Designing a minibinder for an Actinomycetes cobalamin B12-binding domain-containing protein

Target sequence: MAVGSGNGLSIVISSTASDTHTWNLVFLRMYLEELGHDVVNLGPCVAEDELVPGCLDARPDVIVLSSVNGHGFRDGLRAIARIREHPDLRGVTTVIGGKLDVAALTADQERALADAGFDAVFSDSHPGGSFVALLAGVRAELAS

Starting binder sequence: MSSRALEEFKKQLTEPLQQKMLSADPEKKEKIKKFIEKLKEMNRPELFDLFFGDPTDFIDILP

Here is the predicted structure of the unmutated complex.
Amino acid sequence: MAVGSGNGLSIVISSTASDTHTWNLVFLRMYLEELGHDVVNLGPCVAEDELVPGCLDARPDVIVLSSVNGHGFRDGLRAIARIREHPDLRGVTTVIGGKLDVAALTADQERALADAGFDAVFSDSHPGGSFVALLAGVRAELAS
Amino acid sequence: MSSRALEEFKKQLTEPLQQKMLSADPEKKEKIKKFIEKLKEMNRPELFDLFFGDPTDFIDILP
Repeated sequence: MAVGSGNGLSIVISSTASDTHTWNLVFLRMYLEELGHDVVNLGPCVAEDELVPGCLDARPDVIVLSSVNGHGFRDGLRAIARIREHPDLRGVTTVIGGKLDVAALTADQERALADAGFDAVFSDSHPGGSFVALLAGVRAELAS
Repeated sequence: MSSRALEEFKKQLTEPLQQKMLSADPEKKEKIKKFIEKLKEMNRPELFDLFFGDPTDFIDILP
């Protein structure tokens, strides 16, 4: 496990397979670096065959998937399945956020993402659990 | 790298949005214009909600 400078976490951020947006990732990188974390940005349009090798290379403490094109629910389910099946990644704290469906994400969809293995889901129908608090919890667990 | 990084982010996002306005129909042009005005006033929690939590009416204009 990589540990960031200044007691920061090592964090991978990535878009999902169908999402070409970039500025959500630019924002997340700035946001996480200001909190003291080391960020590897895998970029837009990251299919699961690219996501897994990118995460293995980076050895992150946290994986953050970001999608704003409205297809993150389906893309996220595919991505998390690959993460959780890989023995070197299956224990890594993994979250997803953004505009994950074209309509408001339903409670059933949120539960499906959680059941598939996401540690947290950030969406319009469930705005803002404290992302900062989740990261602080991961940091505390790694320090113990 | 607190307020300087945030202001630089806003400037860098504004440039491609302004370019997109040049070819946009009147409805999309007005939407981009309103977003640029809103962006100037947003703080970090609001930007987080925009990009990672709270969906916005701006999904079709974000680069």

All structures and binding outcomes here are computed predictions, untested by experiment.

1. How would Ser2Gly + Phe9Met + Leu47Arg change the interaction with the target? It is predicted to be far weaker than for the parent, the best design so far, which stays in place until beaten. The parent's Phe9 rests against target Trp23, Val26 and Phe27, and its Leu47 against Phe27. The variant cannot be placed reliably, perhaps because a ring is lost and a charge meets this nonpolar patch.

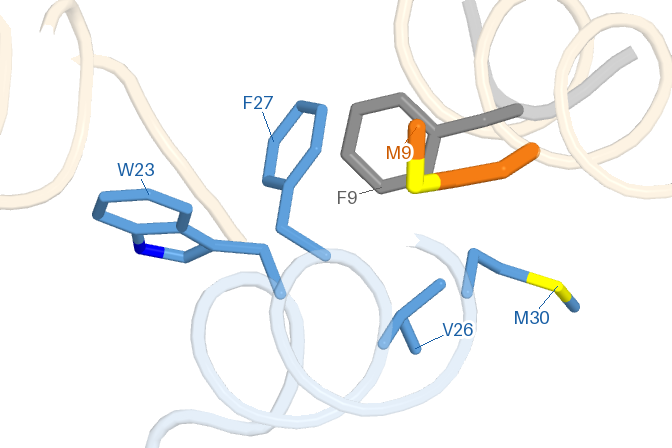
Phe9Met near target Trp23, Val26, Phe27 and Met30, with the old side chain gray, the new one orange and target residues blue. In every panel, a dashed line is a polar contact in that particular model; only those that persist from model to model count as bonds in the text.

2. With Met1Val + Ser2Asn + Phe48Tyr, does the binder become less sticky? Yes, predicted binding falls. Tyr48 keeps target Phe27 and Tyr31 and hydrogen-bonds to Glu34, but leaves Phe131. The binder shifts, and its Leu13 and Pro16 lose target Trp23, so a new hydrogen bond need not mean a net gain.

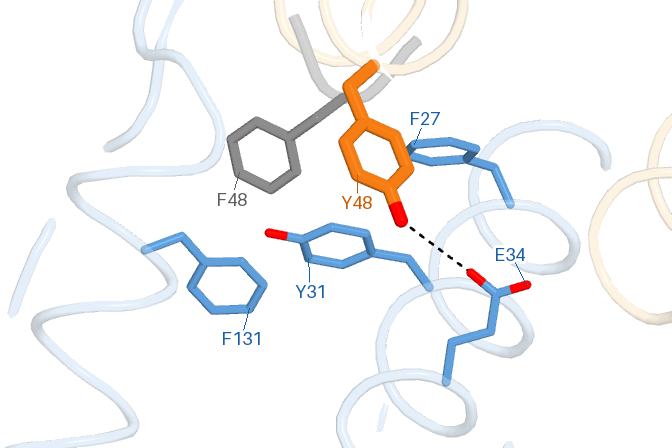
Phe48Tyr with target Phe27, Tyr31, Glu34 and Phe131.

3. Could Ser2Ile + Ala5Asp + Phe51Met boost affinity? No, it likely reduces it. Asp5, in the first helix, puts a negative charge beside target Glu34, while Met51, in the third, loses target Asn24. Either repulsion or the missing ring could contribute.

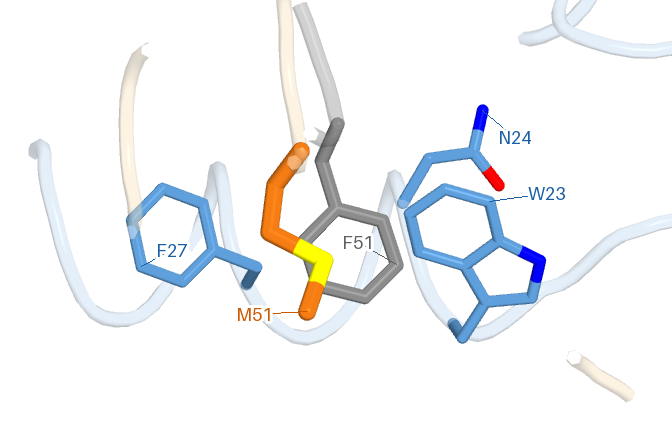
Phe51Met with target Trp23, Asn24 and Phe27.

4. How does Phe9Ile + Phe48Tyr + Pro63Asn alter the interaction? It is greatly diminished in the prediction, with no dependable placement. Both replaced phenylalanines touch target Phe27 in the parent, and the terminal Pro63 lies against target Trp23, so several nonpolar contacts are at risk together.

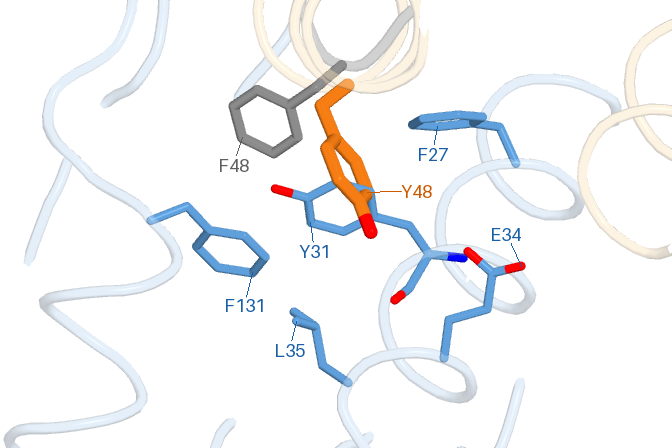
Phe48Tyr, overlaid on the parent's pose, with target Phe27, Tyr31, Glu34, Leu35 and Phe131.

5. What would Gln12Phe + Leu13Asn + Leu47Phe do to binding? They are predicted to weaken it sharply, leaving the binder's position uncertain. The parent's Gln12 and Leu13 both meet target Trp23. A small, polar asparagine may cover that ring poorly, though the two added phenylalanines could also fit badly.

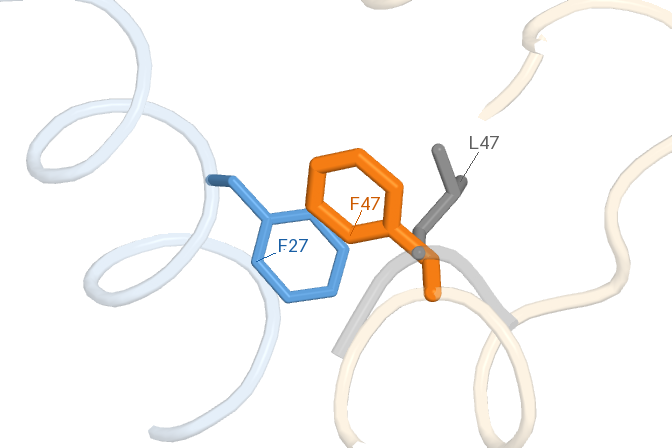
Leu47Phe, overlaid on the parent's pose, with target Phe27.

6. Is the Ala5Val + Gln12Arg + Phe51Met variant less sticky? Yes, much less in the model. Met51 keeps the same target partners as Phe51, and Val5 adds target Glu34. However, Arg12 trades target Trp23 for Met30, and binder Leu13 and Pro16 also leave Trp23. Uncovering the tryptophan is a plausible cost.

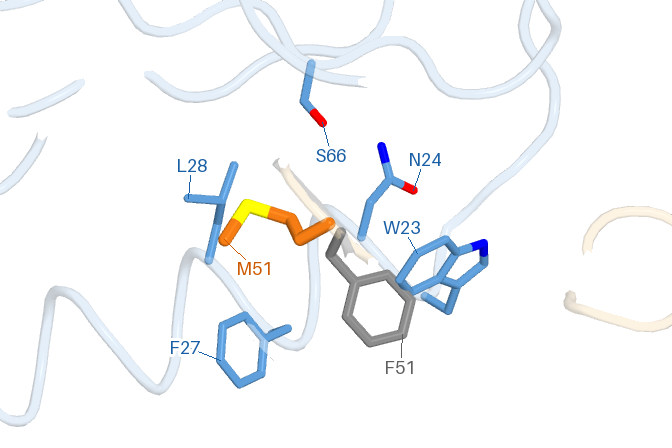
Phe51Met with target Trp23, Asn24, Phe27, Leu28 and Ser66.

7. Could Leu47Phe + Pro55Tyr raise affinity? No, predicted affinity drops. The binder shifts, with Phe47 meeting target Leu28 and Phe131 in place of Phe27. Tyr55 lacks the proline's contact with target Lys99, and the salt bridge from binder Arg44 to target Glu34 breaks. The larger side chains may not suit the original arrangement.

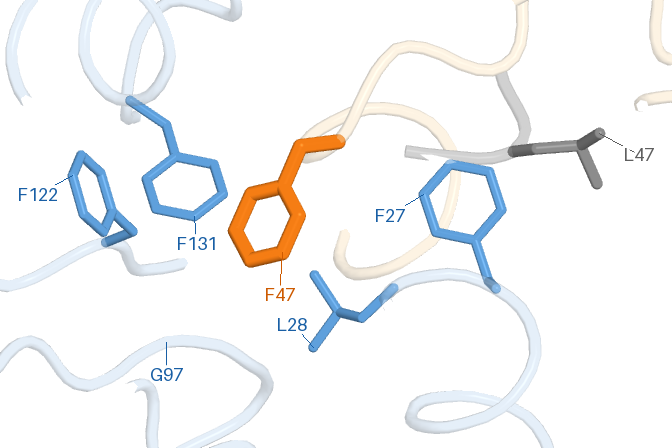
Leu47Phe, with the parent overlaid on the new pose, near target Phe27, Leu28, Gly97, Phe122 and Phe131.

8. How does Phe9Trp + Phe48Ile + Gly53Asn affect the interaction? It is predicted to be far poorer, and no trustworthy arrangement emerges. Tryptophan may be too bulky for the site beside target Val26 and Phe27, while isoleucine lacks the ring that Phe48 sets among target Phe27, Tyr31 and Phe131.

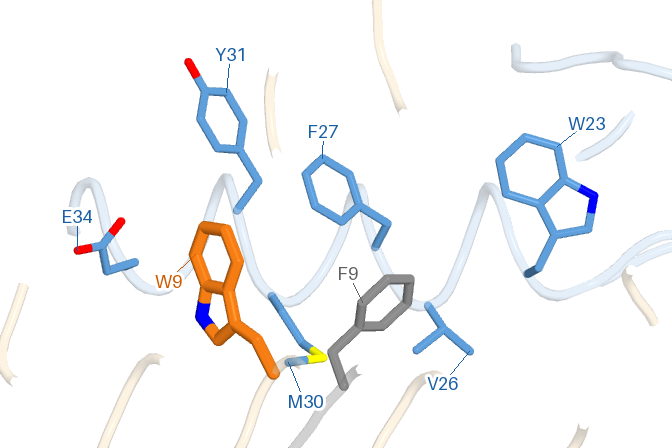
Phe9Trp with target Trp23, Val26, Phe27, Met30, Tyr31 and Glu34.

9. How would Gln12Leu + Pro26Gly + Asp54Gly change binding? They are predicted to strengthen it, and this variant becomes the parent. Leu12 keeps target Trp23 with a more hydrophobic side chain. In the loop after the third helix, Gly54 removes a negative charge near target Asp124 and forms a backbone hydrogen bond with target Ser123. Either could help, while Gly26 makes no lasting target contact.

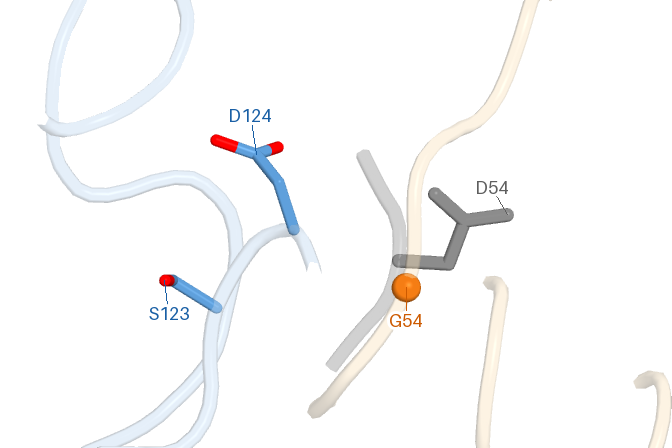
Asp54Gly with target Ser123 and Asp124.

10. Does Phe9Asn + Leu62Phe make the binder less sticky? Yes, far less by prediction, and its placement becomes unreliable. Asparagine is probably a poor match for the target's nonpolar Trp23, Val26, Phe27 and Met30. The other mutation enlarges a tail residue that touches target Val68 and hydrogen-bonds through its backbone to target His21.

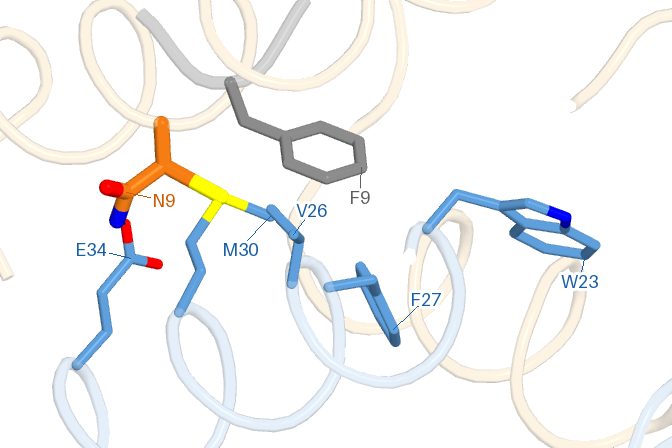
Phe9Asn with target Trp23, Val26, Phe27, Met30 and Glu34.

11. Could Phe48Val + Phe51Tyr + Leu62Val boost binding? No, it likely reduces it greatly, with no clear binding mode. The valines shorten side chains that reach target Phe27, Tyr31, Phe131 and Val68. Tyr51 adds a hydroxyl that may be hard to accommodate near target Trp23 and Phe27.

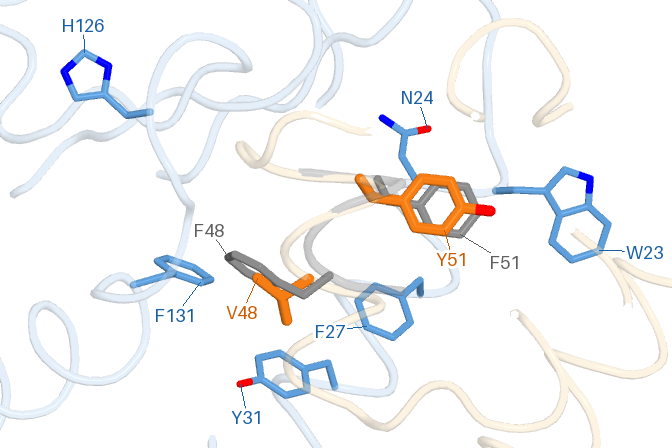
Phe51Tyr and Phe48Val with target Trp23, Asn24, Phe27, Tyr31, His126 and Phe131.

12. How does Met1Ser + Phe58Tyr alter the interaction? It is enhanced in the prediction, and both mutations carry forward. Neither position touches the target consistently before or after, so the contacts do not explain the gain.

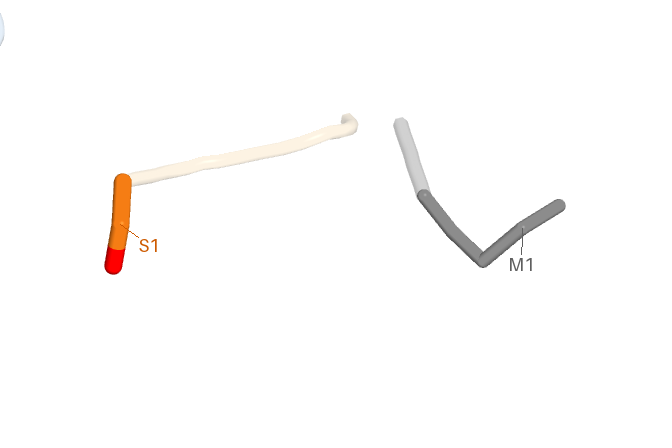
Met1Ser, with the parent overlaid on the new pose and no target residue close enough to draw.

13. What would Leu6Glu + Gly53Lys + Gly54Lys do to binding? They are predicted to weaken it greatly. The lysines gain contacts with target Phe122, Pro127 and Asp124, but binder Ala5 loses target Met30, Pro16 loses target Trp23, and Phe51 loses target Asn24. The loop's gains may come at the helices' expense, or the charged Glu6 may unsettle the first helix.

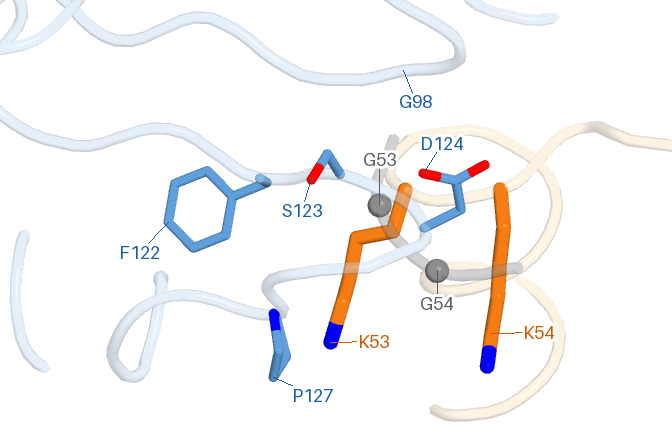
Gly53Lys and Gly54Lys with target Gly98, Phe122, Ser123, Asp124 and Pro127.

14. With Ser2Met + Leu13Tyr + Pro55Lys, is the binder less sticky? No, it is predicted to be stickier and becomes the parent. Met2 gains a contact with target Glu34, and Tyr13 offers target Trp23 an aromatic neighbor. Lys55 gives up the proline's contact with target Asp124, and binder Pro63 leaves Trp23. No single mutation can be credited.

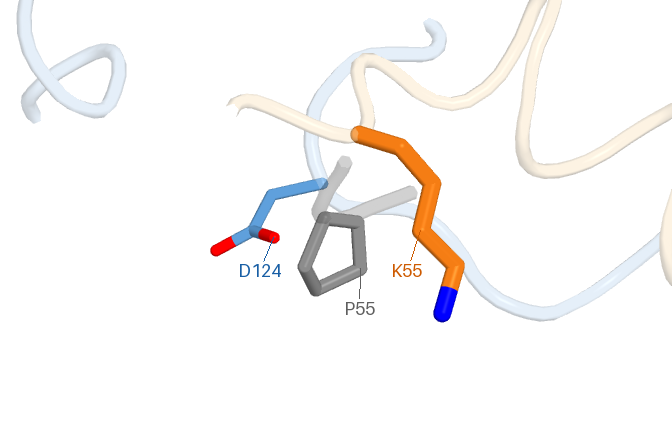
Pro55Lys with target Asp124.

15. Could Met2Phe + Phe9Tyr + Gly54Glu improve affinity? No, predicted affinity falls steeply, and the binder has no convincing position. Tyr9 brings a hydroxyl to the nonpolar patch around target Val26, and Glu54 restores a negative charge near target Asp124. Both are possible causes.

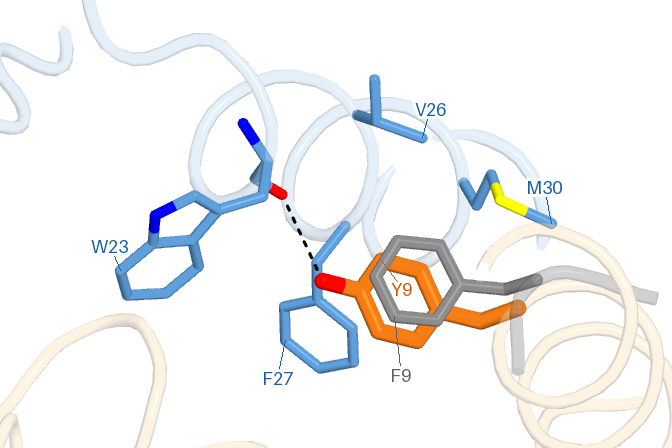
Phe9Tyr with target Trp23, Val26, Phe27 and Met30.

16. How does Glu8Leu + Tyr13Leu + Gly53Leu alter the interaction? It is essentially unaltered in the prediction, so the parent stays. Leu13 still meets target Trp23, and Leu8 has no stable target partner. Leu53 adds target Phe122 and Pro127 but loses the backbone bond to target Ser125, while binder Phe52 loses target Ser66 and Ile96. Gains and losses may cancel.

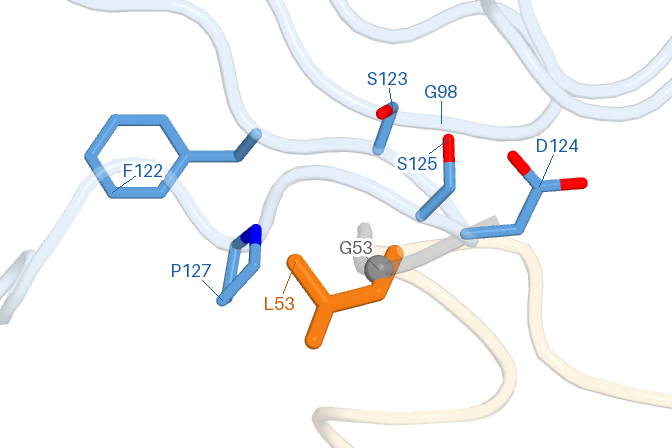
Gly53Leu with target Gly98, Phe122, Ser123, Asp124, Ser125 and Pro127.

17. How would Leu47Tyr + Phe51His + Thr56Trp change binding? It is predicted to become much weaker. Trp56 reaches target Asn69, Gly70 and Lys99, but Tyr47 leaves target Phe27, and the more polar His51 swaps target Asn24 for Trp23. Binder Leu12 and Pro16 lose that tryptophan. Added loop contacts apparently cannot offset the disturbed helices.

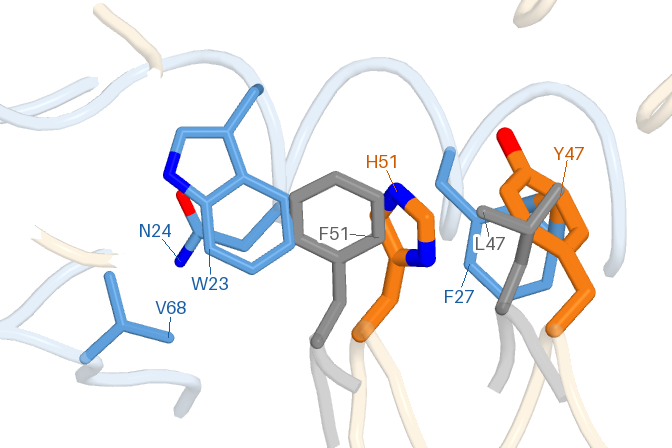
Phe51His and Leu47Tyr with target Trp23, Asn24, Phe27 and Val68.

18. Does Glu37Lys + Ile61Val leave the binder less sticky? No, it is about equally sticky in the model, and the parent is kept. Position 37, in the second helix, and position 61, in the tail, make no persistent target contact, which may explain why even a charge reversal is tolerated.

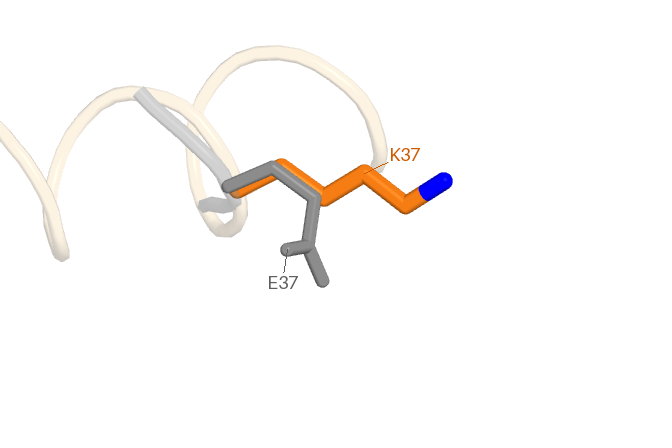
Glu37Lys, with no target residue close enough to draw.

19. Could Tyr13His + Phe52Met + Thr56Ala boost binding? No, it likely reduces it substantially. His13 gains a hydrogen bond to target Trp23, but binder Leu12 and Pro16 lose that residue. Met52 keeps its backbone bond to target Gly98 yet loses Ile96, Phe122 and Phe131, suggesting that it fills this pocket less well than a ring.

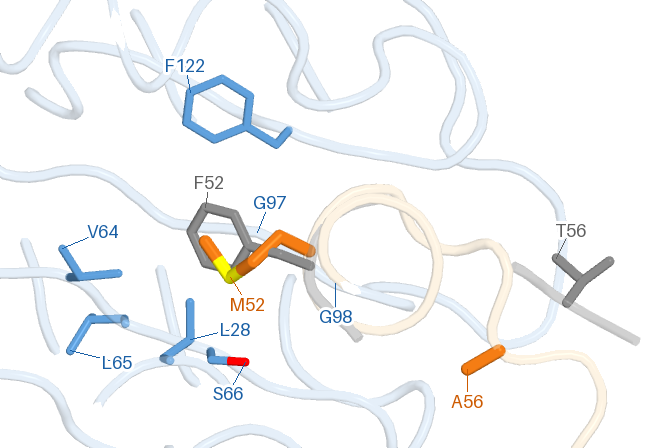
Phe52Met and Thr56Ala with target Leu28, Val64, Leu65, Ser66, Gly97, Gly98 and Phe122.

The best design overall is variant 14, carrying Met1Ser + Ser2Met + Gln12Leu + Leu13Tyr + Pro26Gly + Asp54Gly + Pro55Lys + Phe58Tyr. Its interface is modelled with confidence and is predicted to be far better than the starting one.

Final binder sequence: SMSRALEEFKKLYTEPLQQKMLSADGEKKEKIKKFIEKLKEMNRPELFDLFFGGKTDYIDILP

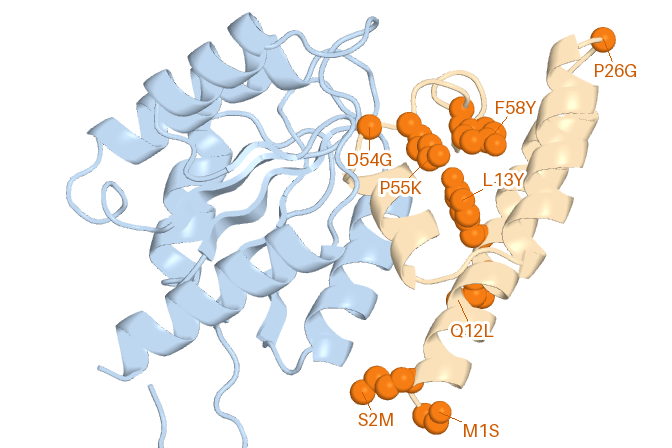
The final complex, with the target pale blue, the binder pale orange and side chains that differ from the start as orange spheres.

The predictions favor a hydrophobic core of binder Phe9, Leu47, Phe48 and Phe51 around target Phe27, with Phe52 in the pocket lined by target Leu28, Val64, Ile96, Phe122 and Phe131. Every variant altering one of these five fares worse, although always with other mutations present. They also favor covering target Trp23 with binder Leu12, Pro16 and either tyrosine or leucine at 13.

At the edges, the favored design pairs Arg44 with target Glu34, keeps Ala5 against target Met30, and sets Ile59 and Leu62 against target Val68. Its Phe52 and Gly53 make backbone hydrogen bonds to target loops, with a small, uncharged glycine at 54. The predictions argue against polar or resized side chains in the core, acidic residues beside target Glu34 or Asp124, and new peripheral contacts that come with losing the first helix's hold on Trp23.